The binder covered a largely helical surface of a tetratricopeptide repeat protein, rich in aspartate and glutamate but interrupted by basic and hydrophobic side chains. The starting design was a 64-residue minibinder that met this surface with two helices and the loop between them. All structures and binding outcomes here were predictions, untested by experiment.

Target sequence: MALIPTWQNLNPEAKAQDEAVDGFLSQGRELLKDGKVKEAIKYYKQAEKIDPNLISAGNWNTLCRQGSLYQQAADVMFACKKAVVLSPKDADIIDSRGLARALTGDIEEAIADFQVFVEWTDDEEEKAQRQEWIKALQAGENPFTDEVLTELRD

Starting binder: MESVATTKARLGRKKRNLRRWTRTYRASGRGRLRPNEIEQYEDLRREAAAAAREYAAARRREQQ

Modelled complex:
């Protein structure tokens, strides 16, 4: 049979799952805007429980990056890894994992991730910023002060 | 009251957030944006617009 379905009843469960996943991801992201990272994780995990195939690399990357910027990199490292699995060559996603790695003490791996971004980006300001971070990390310094993280969240 | 330099830096960051979102969306391979992704994009656009207004206001204050 090759009929193209045109009525909504053909996929009622899929439509309900789509809407639920989008709702949980939207709510999780609202919580991230307020720095409520642990609560946001619950919504992202609920969306994943419903249908992991509807959660994009961009969705996981948002949790990874925002959670890291609110100093909960350890709690969101799993999201960083899921984002990289879904888009392994995306330099923005690798950069977000690098931030989480630096904040959790994986310094050599963080430097490697930032170097991938430096080689990829054509934005001179982003490049210079990452090079400053790499230099600090290589010197055993922590470039991610509260002021820096606040500016990045702003 | 924030300086011209501070507001310009914030505007730059908001514009870069939009570029990052756009690049990440293209890498996802989905083709169509989901509602939650559209919401995120619209939020980032509003943030960039607000930052642009703050920068313009700071520049006007400096002229006085």
């Amino acid at each position: 049979m090759a009929l193209i379905p045109t009525w909504q009843n053909l996929n009622p469960e899929a439509k309900a799952q789509d809407e639920a996943v989008d709702g949980f991801l939207s709510q999780g992201r609202e919580l991230l805007k307020d720095g409520k990272v642990k609560e946001a994780i619950k919504y992202y995990k609920q969306a994943e429980k419903i249908d992991p195939n509807l959660i994009s690399a961009g969705n996981w990357n948002t949790l990874c990056r925002q959670g890291s910027l609110y100093q909960q990199a350890a709690d969101v490292m799993f999201a960083c890894k899921k984002a990289v699995v879904l888009s392994p060559k995306d330099a923005d996603i690798i950069d977000s994992r690098g931030l989480a790695r630096a904040l959790t003490g994986d310094i050599e791996e963080a430097i490697a991730d930032f170097q991938v971004f430096v080689e990829w980006t054509d934005d001179e300001e982003e490049k210079a910023q990452r090079q400053e971070w790499i230099k600090a990390l290589q010197a055993g310094e922590n470039p991610f002060t509260d002021e820096v993280l606040t500016e990045l969240r702003d | 009251m924030e300086s011209v330099a501070t507001t310009k830096a914030r505007l730059g960051r908001k514009k870069r957030n939009l570029r990052r979102w756009t690049r990440t969306y293209r890498a996802s391979g989905r083709g169509r944006l989901r509602p939650n992704e559209i919401e995120q994009y619209e939020d980032l656009r509003r943030e960039a617009a607000a930052a642009a207004r703050e920068y313009a206001a700071a520049r006007r204050r400096e002229q006085q």

Each round made substitutions in the reference, the best binder up to that point.

## Round 1: A27→R

Binder A27, in the first helix, lay against target D90 and hydrogen-bonded through its backbone to target S87. The arginine variant matched the reference in silico and was not kept. R27 formed salt bridges with target D90 and D92, but binder R23 lost its bridge to target E126, perhaps cancelling the gain.

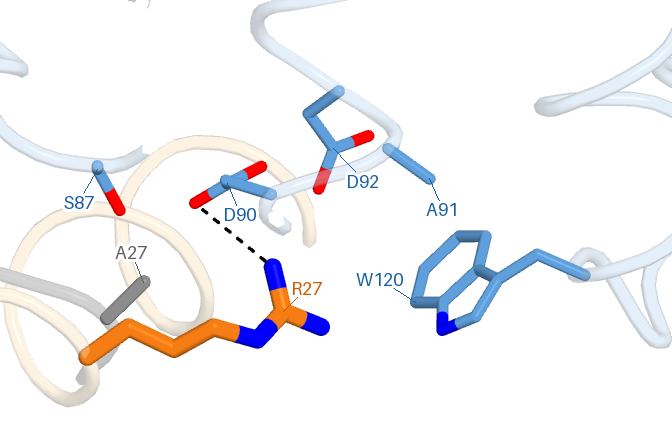
A27→R, with the old side chain gray, the new one orange, and target residues including S87, D90 and D92 blue. These views use one predicted model apiece and draw its polar contacts as dashes; only those that persist from model to model count as bonds in the text.

## Round 2: A27→R, R30→S, Q40→E, A49→R

Besides the A27 contacts, binder R30 grazed target N53, L54 and S56, Q40 touched target R29 and hydrogen-bonded to T62, and A49 had no lasting partner. The combination came out level in silico and was set aside. R27 again bridged to the target aspartates and E40 kept the T62 bond, while S30 and R49 made no stable contact. Binder E39 lost its bridge to target R29, possibly offsetting any benefit.

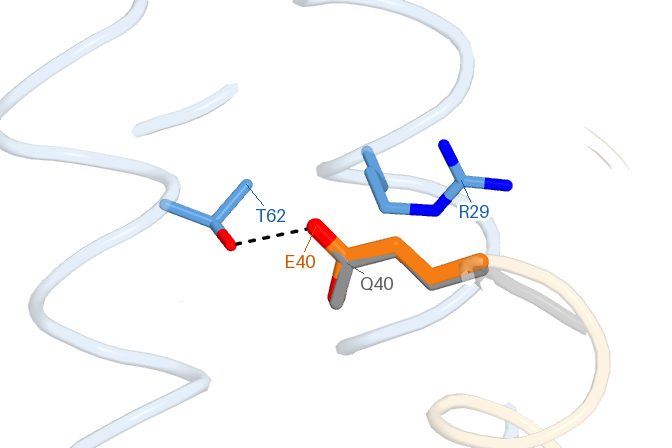
Q40→E beside target R29 and T62.

## Round 3: A48→V

Binder A48, in the second helix, had no persistent target contact. Valine made little difference in silico and was dropped. It too stayed clear of the interface, which probably explains the result.

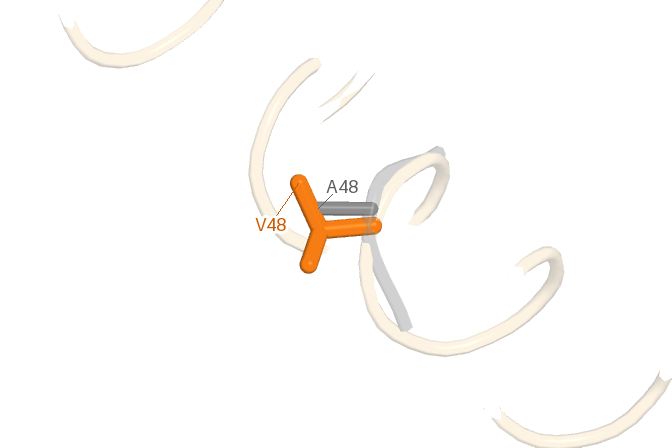
A48→V, with no target residue near enough to show.

## Round 4: R10→N, A27→S, R34→V, E37→D

Binder R10 paired with target D154, A27 met target S87 and D90, and E37 hydrogen-bonded to target S56. In the binder's loop, R34 formed salt bridges with target D18 and D22. This variant underperformed the reference by a wide margin in silico. It could not be placed reliably on the target; removing positive charges from an acidic interface was a plausible cause.

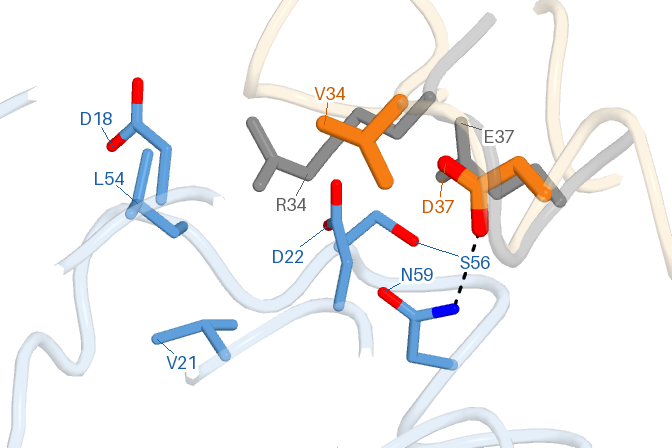
R34→V and E37→D near target D18, D22, L54 and S56.

## Round 5: R23→F, R30→V, R34→K, E37→Y

Binder R23 bridged to target D92 and E126 and leaned on W120. R30 skimmed the surface, R34 held target D18 and D22, and E37 bonded to target S56. In silico, the set badly underperformed. No dependable binding position emerged, so contacts could not show which substitution mattered.

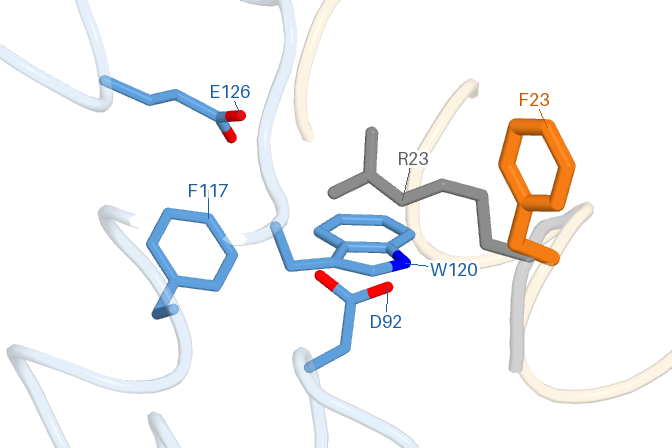
R23→F, overlaid on the reference's pose, near target D92, F117, W120 and E126.

## Round 6: T24→I

Binder T24, in the first helix, rested against target I93. Isoleucine outperformed it in silico, and this design became the reference. I24 contacted both D92 and I93 of the target, while binder Y25 gained a hydrogen bond to target S56 and R20 lost its bridge to target D92. Isoleucine keeps threonine's branched shape but replaces the hydroxyl with hydrocarbon, which likely suited the nonpolar I93.

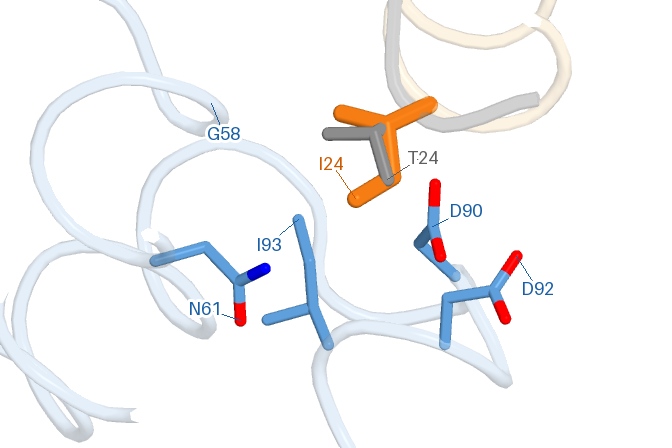
T24→I among target N61, D90, D92 and I93.

## Round 7: N36→L

Near the start of the second helix, binder N36 hydrogen-bonded to target D22 and N59 and nestled against L25 and S26. The leucine variant underperformed severely in silico. L36 still touched L25 and S26, but the hydrogen bonds vanished, and binder R10 let go of target D154. Leucine is close to asparagine in size, so the missing polar amide was the likely problem.

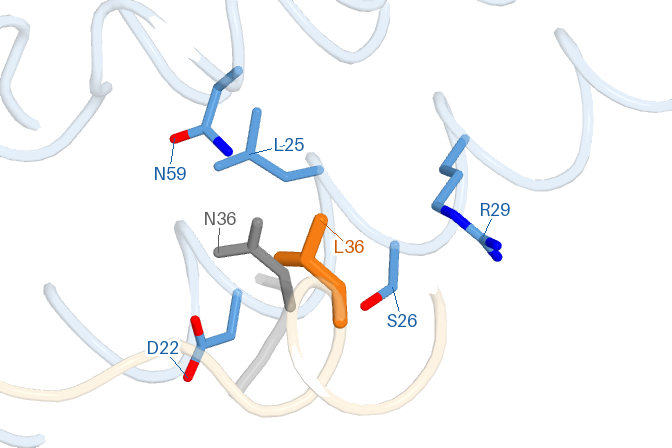
N36→L with target D22, L25, S26 and N59.

## Round 8: P35→V

Binder P35 sat against target D22. With valine there, the design tied with the reference in silico and was not adopted. V35 made the same contact, suggesting that proline's ring was dispensable.

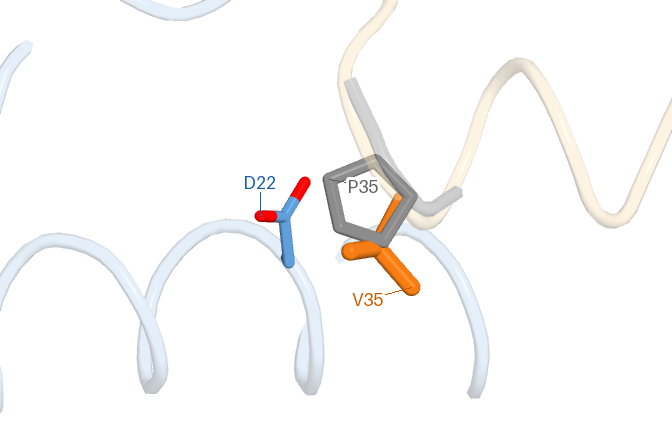
P35→V next to target D22.

## Round 9: I24→F

Binder I24 was lodged against target D92 and I93. Phenylalanine underperformed it in silico. The ring reached target G58, N61, D90 and I93, while binder K14 and R20 lost packing against target D154 and R65, respectively. Its bulk may have shifted the helix, which would make isoleucine a useful middle size.

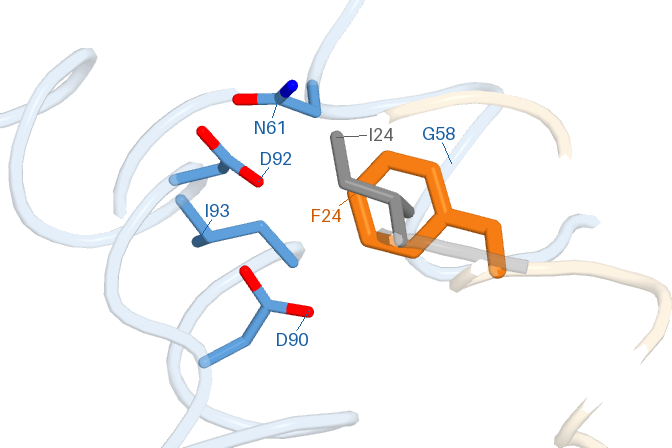
I24→F amid target G58, N61, D90, D92 and I93.

## Round 10: R13→N

Binder R13 hydrogen-bonded to the backbone of target E151 and paired with D154. The result in silico was essentially unchanged, and arginine stayed. N13 touched only target L152, and binder R10 also lost its bridge to target D154. Charge pairs at this end of the target apparently contributed little.

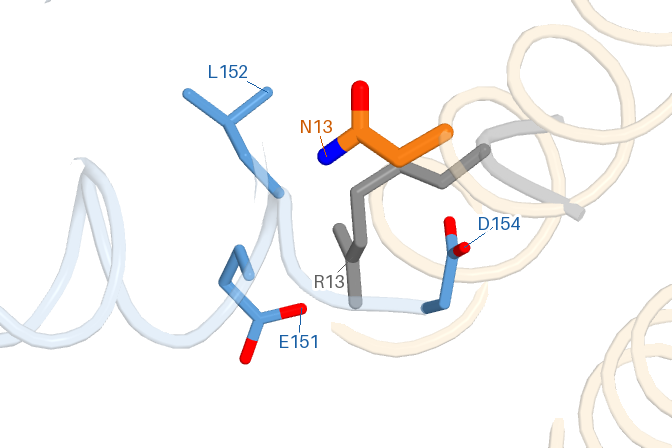
R13→N near target E151, L152 and D154.

## Round 11: N36→K

Binder N36 supplied hydrogen bonds to target D22 and N59. In silico, lysine underperformed the reference. K36 made backbone hydrogen bonds with target D22 and R29 but lacked asparagine's side-chain bonds. As with leucine, this suggested a need for a short, well-placed amide, which a positive charge near D22 did not replace.

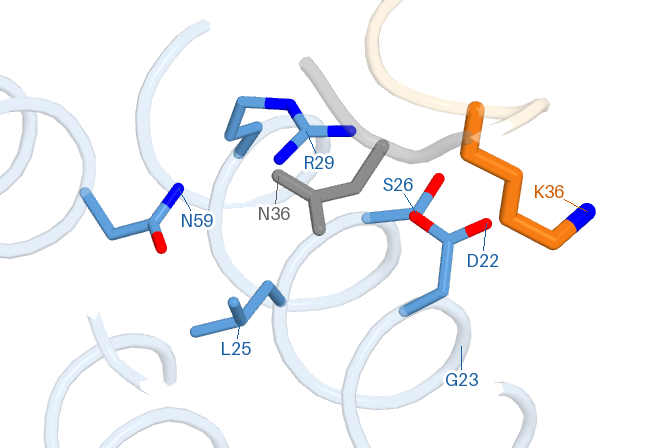
N36→K with target D22, G23, S26, R29 and N59.

## Round 12: R10→K

Binder R10 formed a salt bridge with target D154. Lysine performed on a par with it in silico and was not retained. K10 only brushed D154, another hint that this pairing mattered little.

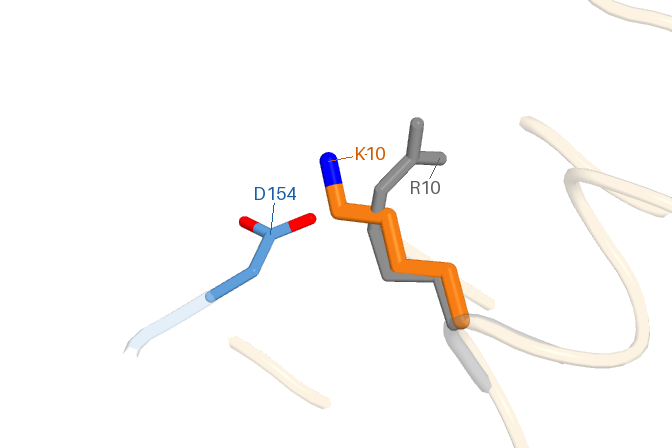
R10→K beside target D154.

## Round 13: T6→V, Y25→R, A27→R, Q40→E

Binder T6 had no stable partner, Y25 contacted target S56, G58 and N59, A27 just reached target D90, and Q40 met target R29 and T62. Together the substitutions outperformed the reference in silico, and all were carried forward. R27 bridged to target D90 and D92, E40 added packing against target T62, and V6 and R25 made no lasting contact.

The new bridges may have helped, but A27→R and Q40→E had brought no gain in the starting design. The contacts did not single out a cause.

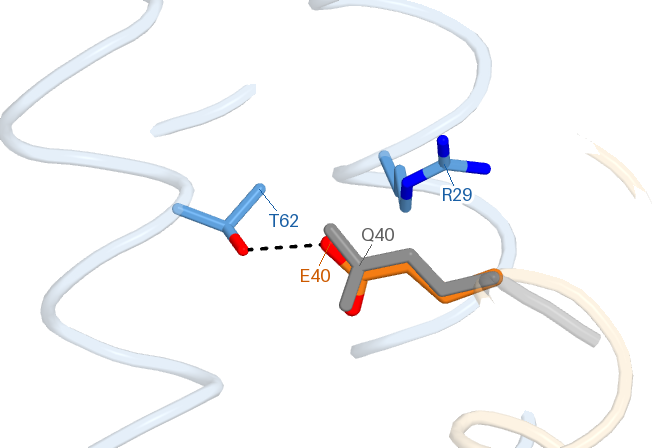
Q40→E alongside target R29 and T62.

## Round 14: R20→I, R34→Q, E37→K, E40→D

Binder R20 paired with target E126, despite lying near the target's positive R65 and R130. R34 held target D18 and D22, E37 grazed target S56, and E40 bonded to target T62. The variant greatly underperformed in silico. Its placement was too uncertain to read contacts from, though losing the arginine salt bridges may have contributed.

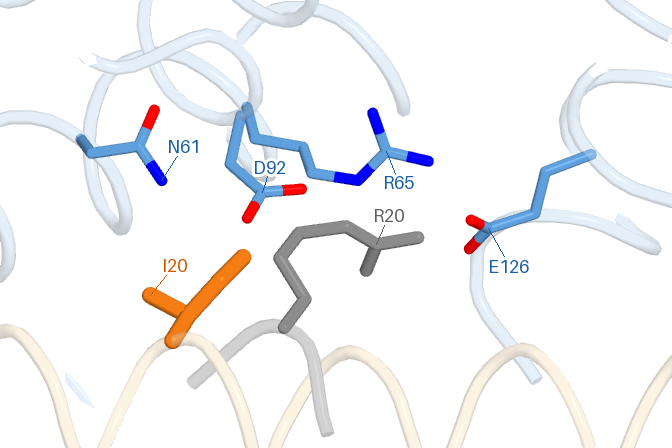
R20→I among target N61, R65, D92 and E126.

## Round 15: I24→T, R27→Y, R34→N, P35→K

Binder I24 touched target N61, D92 and I93, R27 and R34 paired with their target aspartates, and P35 abutted target D22. These changes underperformed heavily in silico. T24 kept only I93, Y27 scarcely reached the target, and N34 and K35 touched D22 without salt bridges. Binder N36 also lost its backbone bond to D22. Weakening the central patch and the loop together probably accounted for the drop.

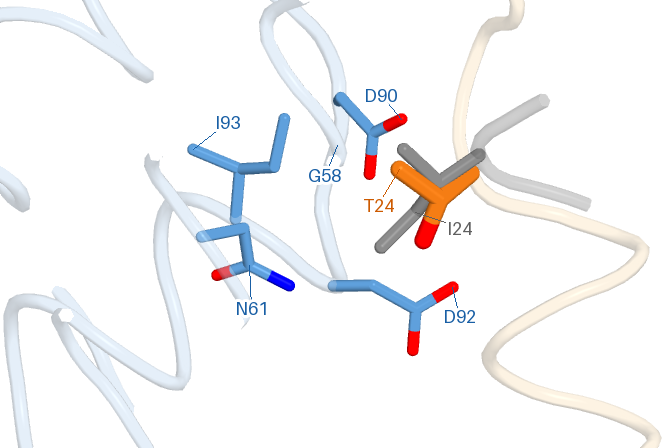
I24→T near target N61, D92 and I93.

## Round 16: K14→R, E37→I, E39→V, E40→P

Binder K14 lightly touched target R153 and D154, as E37 did target S56. E39 and E40 hydrogen-bonded to target S26 and T62, respectively. In silico, the design underperformed by a large margin. No trustworthy complex was predicted. The new second-helix side chains could not hydrogen-bond, and proline may also have distorted that helix.

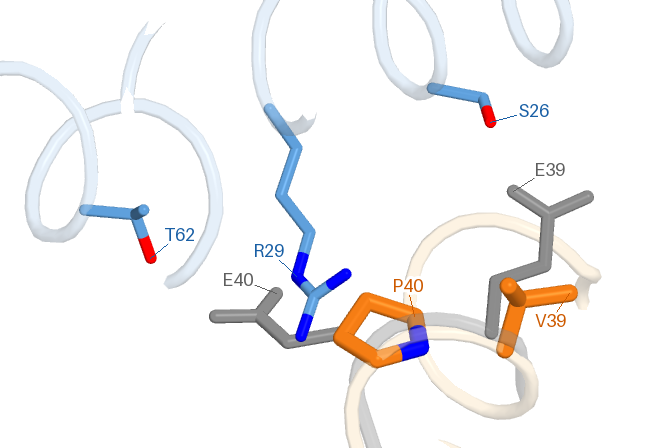
E40→P and E39→V facing target S26, R29 and T62.

## Round 17: E40→Q

Binder E40 lay against target R29 and hydrogen-bonded to T62. Restoring glutamine left performance about equal in silico, so the reference stood. Q40 kept both interactions, implying that a negative charge was unnecessary here.

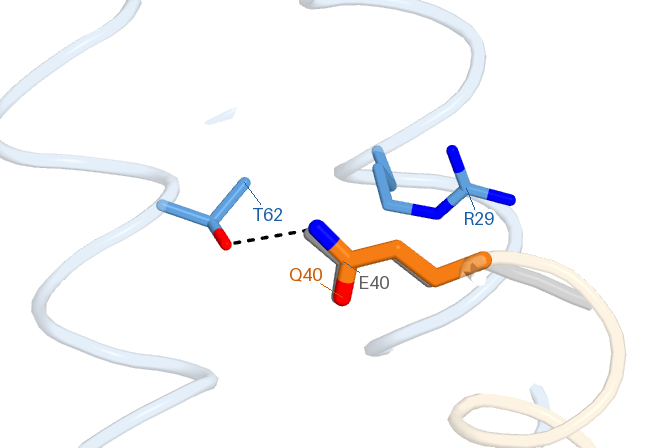
E40→Q by target R29 and T62.

## The resulting design

The best design came from round 13 and carried T6→V, T24→I, Y25→R, A27→R and Q40→E. It far outperformed the start in silico, with a confidently predicted interface.

Final binder: MESVAVTKARLGRKKRNLRRWTRIRRRSGRGRLRPNEIEEYEDLRREAAAAAREYAAARRREQQ

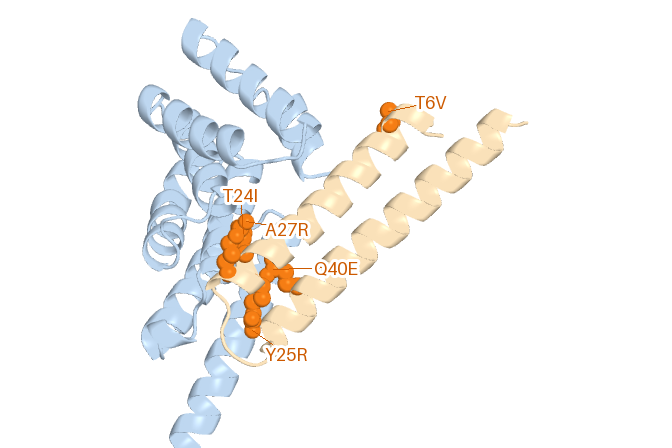
The final complex, with the target pale blue, the binder pale orange and side chains changed from the start as orange spheres.

## What this target wants

The predictions favored a medium-sized, branched hydrophobic residue at binder position 24, against target I93, and asparagine at 36, bonding to target D22 and N59. Single substitutions supported both preferences.

Around these, the favored design matched binder R20, R23 and R27 to the target's acidic D90, D92 and E126 patch, and R34 to target D18 and D22. Every variant lacking R34 fared far worse, although each carried other changes, and the same was true of E37. Binder position 40 accepted glutamine or glutamate for bonding to target T62, while 10, 13, 35 and 48 tolerated the single substitutions tried.

The predictions argued against phenylalanine at 24, leucine or lysine at 36, and removing several polar contacts at once from the loop and the adjoining helices.